Designing a minibinder for acireductone dioxygenase

An exposed protein strand poses two chemical problems: its backbone needs hydrogen-bond partners, and the mixed greasy and charged side chains around it need compatible neighbors. Here the strand belonged to the acireductone dioxygenase apoprotein from Halopseudomonas xinjiangensis, and its partner was a 74-residue minibinder. All structures and binding effects came from computation rather than measurement.

Target sequence: MFLAVYDLDNLFYPTKVLTHRDDINAALASSSIACERHESFAALDPSVLESDAGLLAASSEYRTGPSTCSSVLCLAGLPAYVNPSDVVVEPEQRCADAVRWLFVRGTGQLAVTSQDSLLVMECSAGDLVALPSQARHWFRPDPGQSCVILTIAQSAEGLVRRPSGGDLASRFPGFGL

Starting binder: GKAKVRSKDGTVREAEITVHYDANRPPDDPGILTIRLPRIDQYLAVNLPEGVTPDDVRSIDVLEPPDPEEVVNN

A model of the two together, with the target as the first chain:
Amino acid sequence: MFLAVYDLDNLFYPTKVLTHRDDINAALASSSIACERHESFAALDPSVLESDAGLLAASSEYRTGPSTCSSVLCLAGLPAYVNPSDVVVEPEQRCADAVRWLFVRGTGQLAVTSQDSLLVMECSAGDLVALPSQARHWFRPDPGQSCVILTIAQSAEGLVRRPSGGDLASRFPGFGL
Amino acid sequence: GKAKVRSKDGTVREAEITVHYDANRPPDDPGILTIRLPRIDQYLAVNLPEGVTPDDVRSIDVLEPPDPEEVVNN
């Protein structure tokens, strides 16, 4: 995992890149975001995780406490030969609840808007990202990747992702031009 | 372009930085740290100081805009 930090006034290159979890979490704390690394989960046999039942059984420890509702996101990445001008990415989203993103398979970028920054996290299997309620975000698998993500929240309604009404994802270079 | 590269041992050195248009073909050079940018065809290349490897890098702070990219097709 790494974190790239963008100034919202200049989205063409990051101002800072962090590669260590402690530094990443320190930078994310002001936005109420936290990251965890679960190496034992990342090491699980992929065949165990191919069914929803196998995934839910293998991930039961992540649904302890008040956050017991979950949903599986399956997202296909872009082909390697796509013209960048033809790329369509999901619009900016939010959820009513705080939502944890447990990355099951694949690699991709989770983007979160904060007060004056865009925070882009490169995530892979075994990464867990905790987003606060109403966090404005979008996700895109890396080119040629397919991602499976378990999202976990306090209520089923609260984990439903809805467009935020913001257009930042469509204006950011590489997120829809 | 210029960045400050902080190593795991806490030393800070300056490095040249560039943005490359072809993120499908990042350089495989031990003297260059590559970082995939959110745009699908771009990466940030950090030309590391002598004796620094990508694994030694803890953080990067961009000081000056990266230089224009050179398109590379392999």
């Amino acid at each position: 995992m790494f974190l790239a930090v963008y100034d919202l006034d200049n989205l063409f290159y990051p101002t800072k890149v962090l590669t260590h979890r402690d530094d990443i979490n320190a930078a994310l704390a002001s936005s109420s975001i936290a990251c965890e690394r679960h190496e034992s989960f990342a090491a699980l046999d992929p065949s165990v995780l191919e069914s929803d039942a196998g995934l839910l059984a293998a991930s039961s420890e992540y649904r302890t406490g008040p956050s017991t509702c979950s949903s599986v996101l399956c997202l296909a990445g872009l082909p390697a030969y796509v013209n960048p001008s033809d790329v369509v990415v999901e619009p900016e989203q939010r959820c009513a609840d705080a939502v944890r993103w447990l990355f099951v398979r694949g690699t991709g970028q989770l983007a979160v808007t904060s007060q004056d920054s865009l925070l882009v996290m490169e995530c892979s299997a075994g990464d867990l990202v905790a987003l606060p309620s109403q966090a404005r975000h979008w996700f895109r698998p890396d080119p040629g990747q397919s991602c499976v993500i378990l999202t976990i929240a306090q209520s089923a309604e609260g984990l439903v992702r809805r467009p935020s009404g913001g257009d930042l994802a469509s204006r950011f270079p590489g997120f829809g031009l | 372009g210029k960045a400050k590269v902080r190593s795991k041992d806490g030393t800070v050195r300056e490095a040249e930085i560039t943005v490359h248009y072809d993120a499908n073909r990042p350089p495989d050079d031990p003297g260059i740290l590559t970082i995939r940018l959110p745009r699908i065809d771009q990466y940030l290349a950090v030309n590391l100081p002598e004796g620094v490897t990508p694994d030694d890098v803890r953080s990067i702070d961009v000081l000056e805009p990266p230089d224009p990219e050179e398109v590379v097709n392999n």

At the start, the binder's strand around residues 58–62 paired with the target's Thr15, Val17 and Thr19, while binder residues 35–40 lay against a largely nonpolar surface nearby. Each variant carried mutations in the binder and was compared with the incumbent, the best design so far.

1. I35L/R39Q compromised predicted affinity. The binder's Ile35 had rested on the target's Phe2 and Val17, whereas leucine met Leu177 in a shifted pose. Gln39 kept the loop's contact with target Pro173 but lost Gly174. Either mutation could have disturbed the fit.

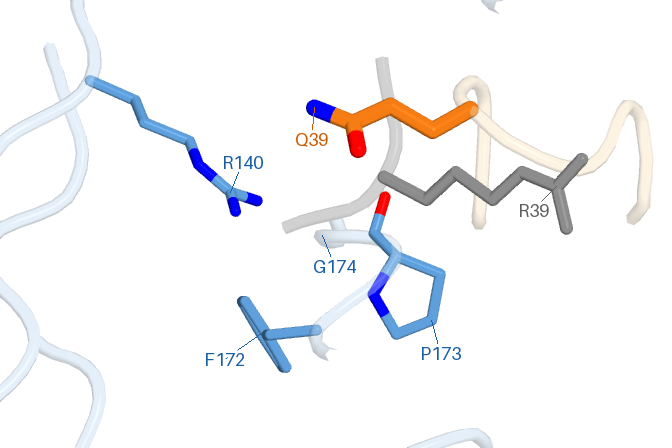
R39Q near target Arg140, Phe172, Pro173 and Gly174, with the old side chain gray, the new one orange and target residues blue. Only one of the repeated predictions is pictured each time, with dashes for its possible hydrogen bonds; the text counts only contacts that most of the models share.

2. The mutation I60E brought a steep decline in predicted binding. The binder's Ile60 had formed a backbone hydrogen bond with target Val17, but with glutamate no reliable complex emerged. A charge beside that nonpolar residue probably cost too much to strip of water.

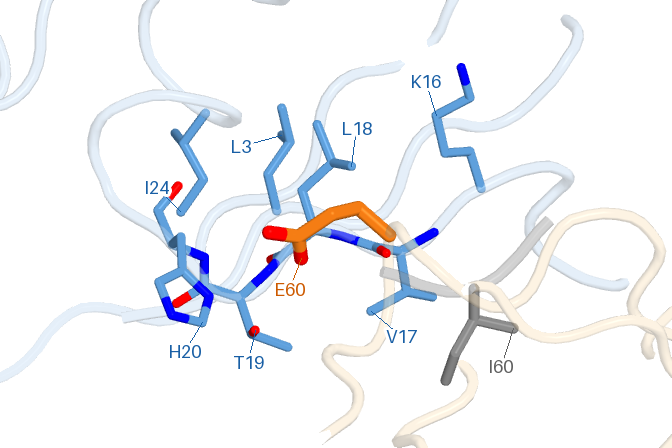
I60E laid onto the earlier design's pose, near target Lys16, Val17, Leu18 and Thr19.

3. With I40D, the binder was predicted to hold more loosely. Its loop residue Ile40 had packed against the target's Leu78 and Pro84, while aspartate only grazed Gly174, Phe175 and Leu177. A short, charged side chain was apparently a poor substitute for hydrocarbon here.

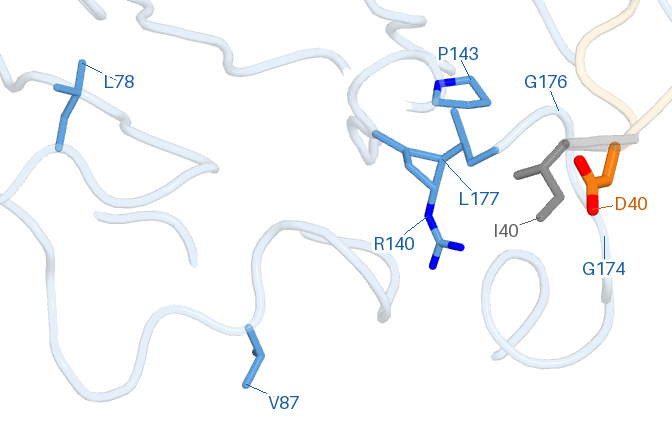
I40D among target Leu78, Val87, Arg140, Pro143 and Gly174.

4. Computed affinity following I60L/P65V turned out lower. The binder's Leu60 kept the backbone bond to target Val17 and added side-chain packing, and Val65 touched target Tyr13 as proline had. Contacts with target Val120, Pro173 and Asp23 weakened elsewhere. Losing proline's rigidity may have mattered, but neither mutation was isolated.

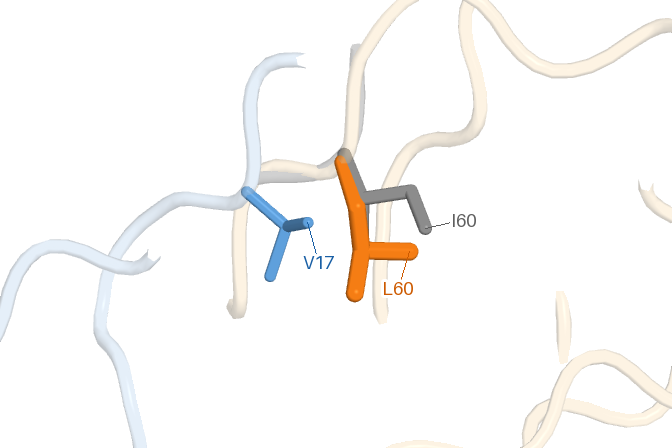
I60L beside target Val17.

5. I60V was a probable improvement, by prediction, and entered the incumbent. The smaller side chain preserved the backbone bond to target Val17. Elsewhere, the binder's Val19 and Leu44 reached target Phe12 and Pro14, while Pro38 lost some packing. Valine suits strands, but these mixed changes did not clearly explain the gain.

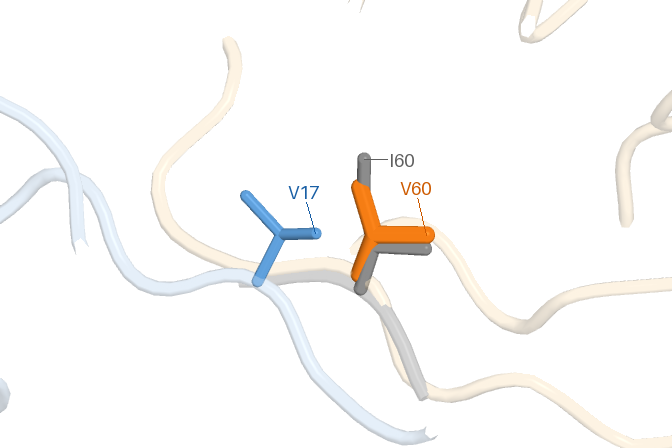
I60V beside target Val17.

6. R58H hurt modelled binding. Histidine retained the binder's backbone bonds to target Thr19 and its packing on His20, but arginine's salt bridge to target Asp23 disappeared. Being shorter and mostly neutral, histidine probably could not make up for that charge pairing.

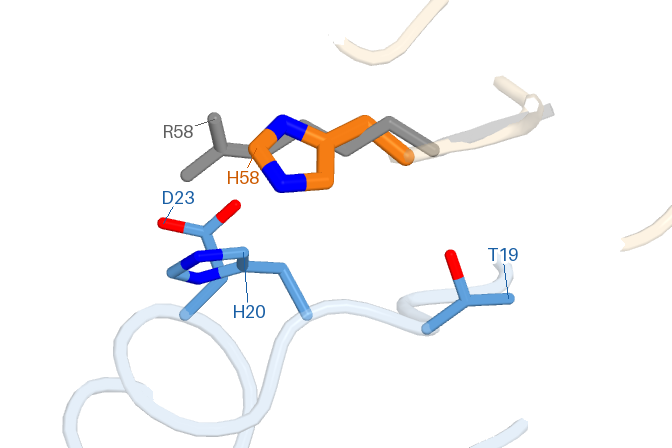
R58H near target Thr19, His20 and Asp23.

7. D41E/V71Q left predicted affinity essentially unaltered, and the incumbent stayed. The binder's Asp41 had touched target Phe175, whereas glutamate merely brushed Val82 and kept the negative charge. Binder position 71 had no lasting contact with either side chain.

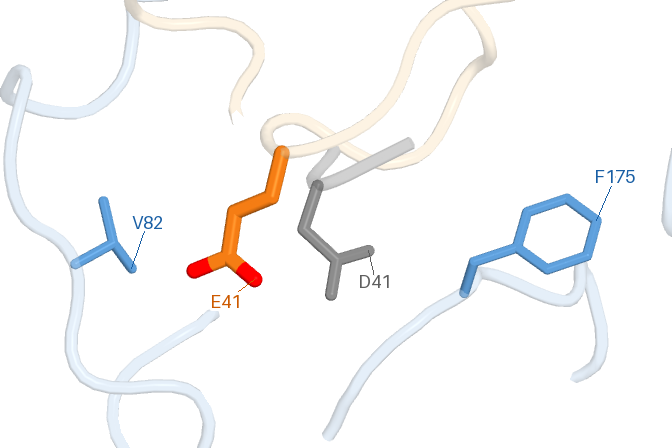
D41E near target Val82 and Phe175.

8. The double mutation P38L/R58H improved predicted binding, and both changes were carried forward. The binder's Pro38 had packed on target Tyr6 and Phe172. Leucine also reached Leu118, Val120 and Phe175, and added a backbone hydrogen bond to Tyr6. His58 again gave up the salt bridge to target Asp23. Since R58H alone had been unfavorable on the same incumbent, the gain pointed to Leu38, which probably filled this greasy pocket better while supplying the backbone NH that proline lacks.

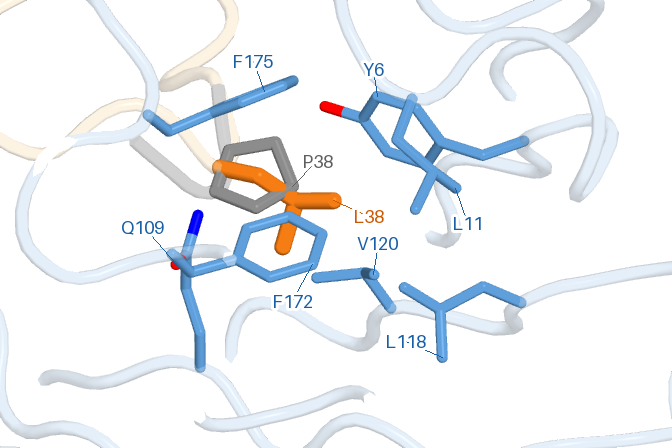
P38L among target Tyr6, Leu11, Leu118, Val120, Phe172 and Phe175.

9. With D41M, the binder was expected to bind far more loosely, and no dependable pose was found. Its Asp41 had made no persistent target contact in this incumbent, so contacts offered no explanation. The acid may have helped shape the loop or keep it solvated.

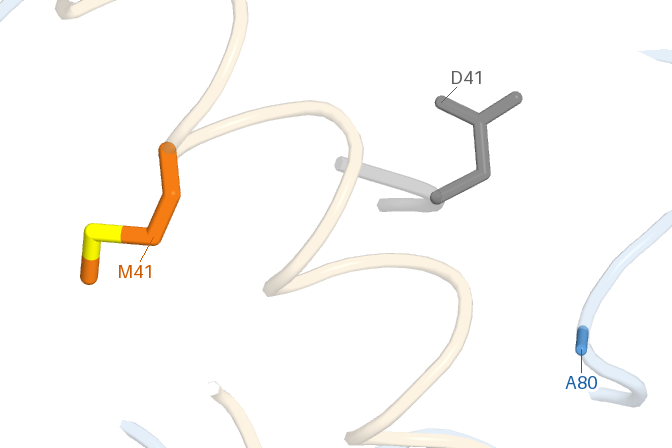
D41M laid onto the earlier design's pose, near target Ala80.

10. Predicted affinity after V60L/D61K was much lower. The binder's Leu60 added packing on target Val17, but Lys61 lost the salt bridge that aspartate had made with target Lys16. The pose shifted, taking binder Ile35 off target Phe2 and Val17. Bringing two positive charges together was the likelier cause, though it was not tested alone.

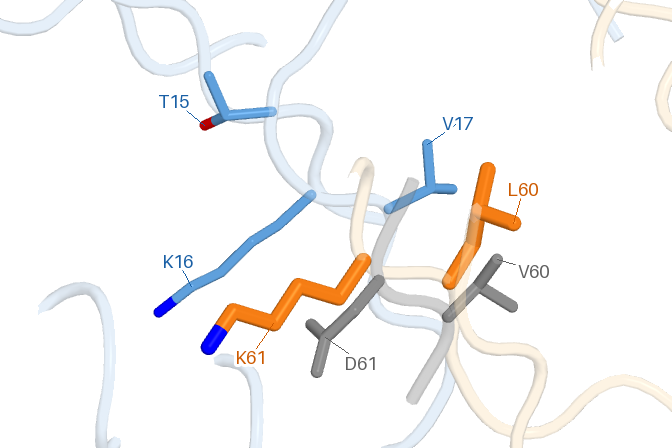
V60L/D61K beside target Thr15, Lys16 and Val17.

11. R39K/D61Q registered as a severe impairment in the model. The binder's Arg39 had lain against target Phe12 and Phe175, while lysine scarcely reached Phe172. Neutral Gln61 forfeited the salt bridge to target Lys16. Both losses plausibly contributed, since arginine's flat guanidinium group suits aromatic neighbors better than lysine's amine does.

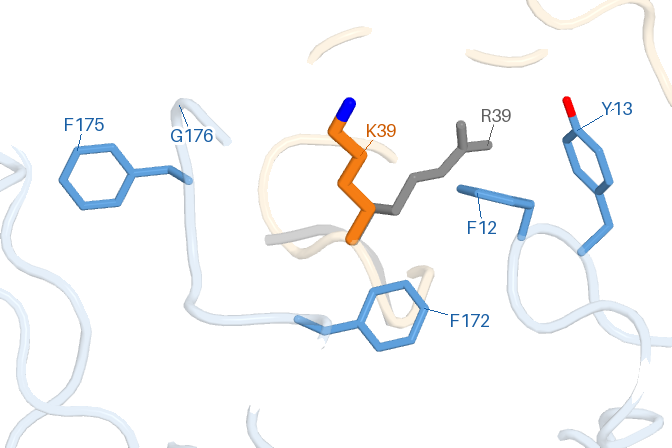
R39K near target Phe12, Tyr13, Phe172 and Phe175.

12. R39S/P66T reduced predicted binding. Serine was too short to reproduce the binder's Arg39 packing on target Phe12 and Phe175. Thr66 kept proline's contact with target Tyr13 and added a backbone hydrogen bond. That bond apparently did not offset the lost packing, or perhaps the added flexibility.

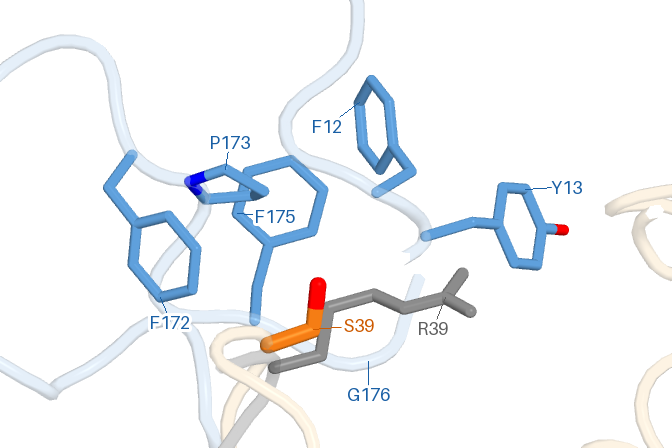
R39S near target Phe12, Phe172, Pro173 and Phe175.

13. H58F/V60N badly compromised computed affinity. The binder's His58 and Val60 had paired with the backbone of target Thr19 and Val17, but the variant had no trustworthy pose. Phenylalanine offered no polar group to target Asp23, and asparagine put one beside Val17, so either could have upset the pairing.

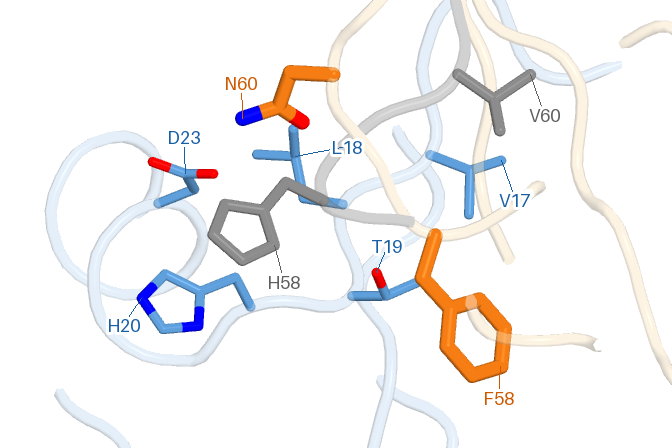
H58F/V60N laid onto the earlier design's pose, near target Val17, Thr19, His20 and Asp23.

14. The change I35L/L37V led to a decline in predicted binding. The binder's Leu35 kept target Val17 but lost Phe2. Val37 stayed on target Pro14, picked up Phe2 and Ala4, and moved its backbone hydrogen bond from Gln109 to Tyr6. Binder Arg36 also left target Asp142. The new contacts may have reflected a poorer seating of the whole segment.

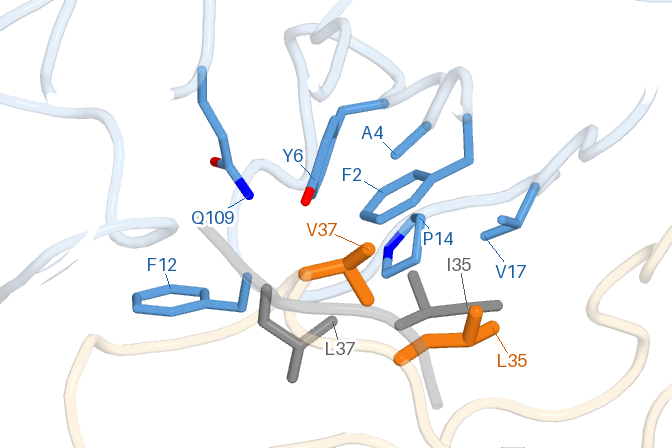
I35L/L37V near target Phe2, Ala4, Tyr6, Pro14, Val17 and Gln109.

15. With I40L/V60L, the binder was predicted to hold more tightly, and this variant became the incumbent. Its Leu40 kept target Pro143 and traded Leu78 and Val87 for Gln109 and Gly174. Leu60 added packing on target Val17, and binder Val62 regained target Tyr13. Both positions stayed nonpolar while changing shape. The credit could not be divided, especially as Leu60 had also appeared in two unfavorable pairs.

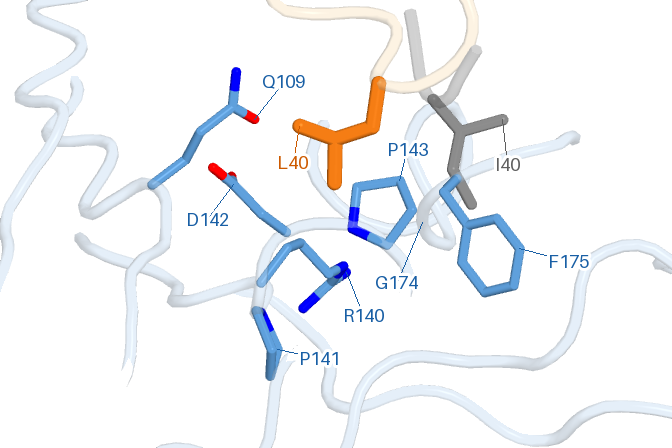
I40L near target Gln109, Arg140, Pro143 and Gly174.

16. Modelled affinity following V19W/D41Y came out far lower. The binder's Trp19 touched target Phe12 as valine had. Tyr41 left aspartate's contact with target Gly176, packed on Pro79, Ala80 and Pro143, and hydrogen-bonded to the Pro79 backbone. The pose shifted, and binder Leu38 lost its bond to target Tyr6 and its packing on Leu11. The added bulk may have pulled the loop out of place.

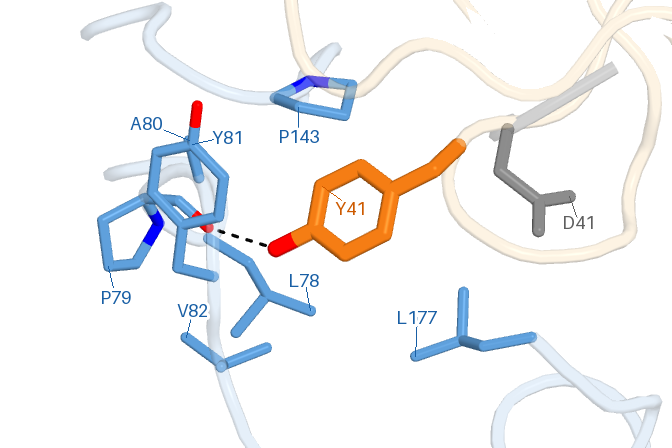
D41Y near target Pro79, Ala80, Val82 and Pro143.

The best design overall was variant 15, which differed from the start by P38L/I40L/R58H/I60L. It was predicted to bind far better than the starting binder, with a confidently modelled interface.

Final binder: GKAKVRSKDGTVREAEITVHYDANRPPDDPGILTIRLLRLDQYLAVNLPEGVTPDDVHSLDVLEPPDPEEVVNN

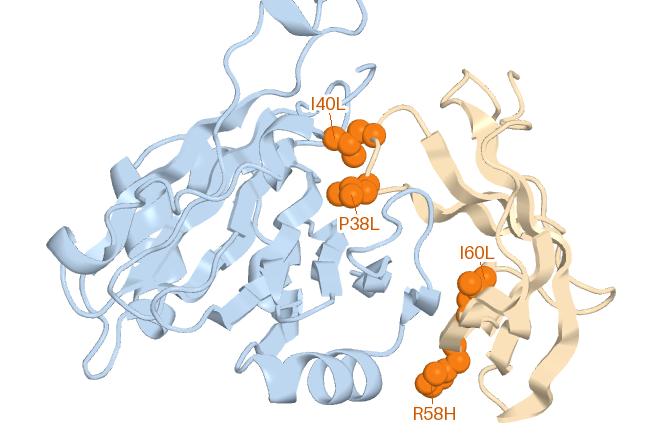
The final complex, with the target pale blue, the binder pale orange and side chains that differ from the start as orange spheres.

The predictions favored a binder that paired its strand with the target's Thr15, Val17 and Thr19. Along that strand, binder position 60 suited valine or leucine, and position 61 an acid facing target Lys16. Position 58 suited a polar partner for target Asp23: arginine beat histidine in the direct comparison, although His58 hydrogen-bonded to Asp23 in the final model.

In the binder's loop, the predictions favored leucine at 38, set among target Tyr6, Leu11, Leu118 and Phe172, with a nonpolar residue at 40 and an acid at 41. They also supported keeping Ile35, Leu37, Arg39 and the prolines at 65 and 66 beside target Tyr13, though these were only changed in pairs. The changes to avoid were polar residues at 60, aspartate at 40, large uncharged residues at 41 and loss of the acid at 61, even when a variant gained contacts elsewhere.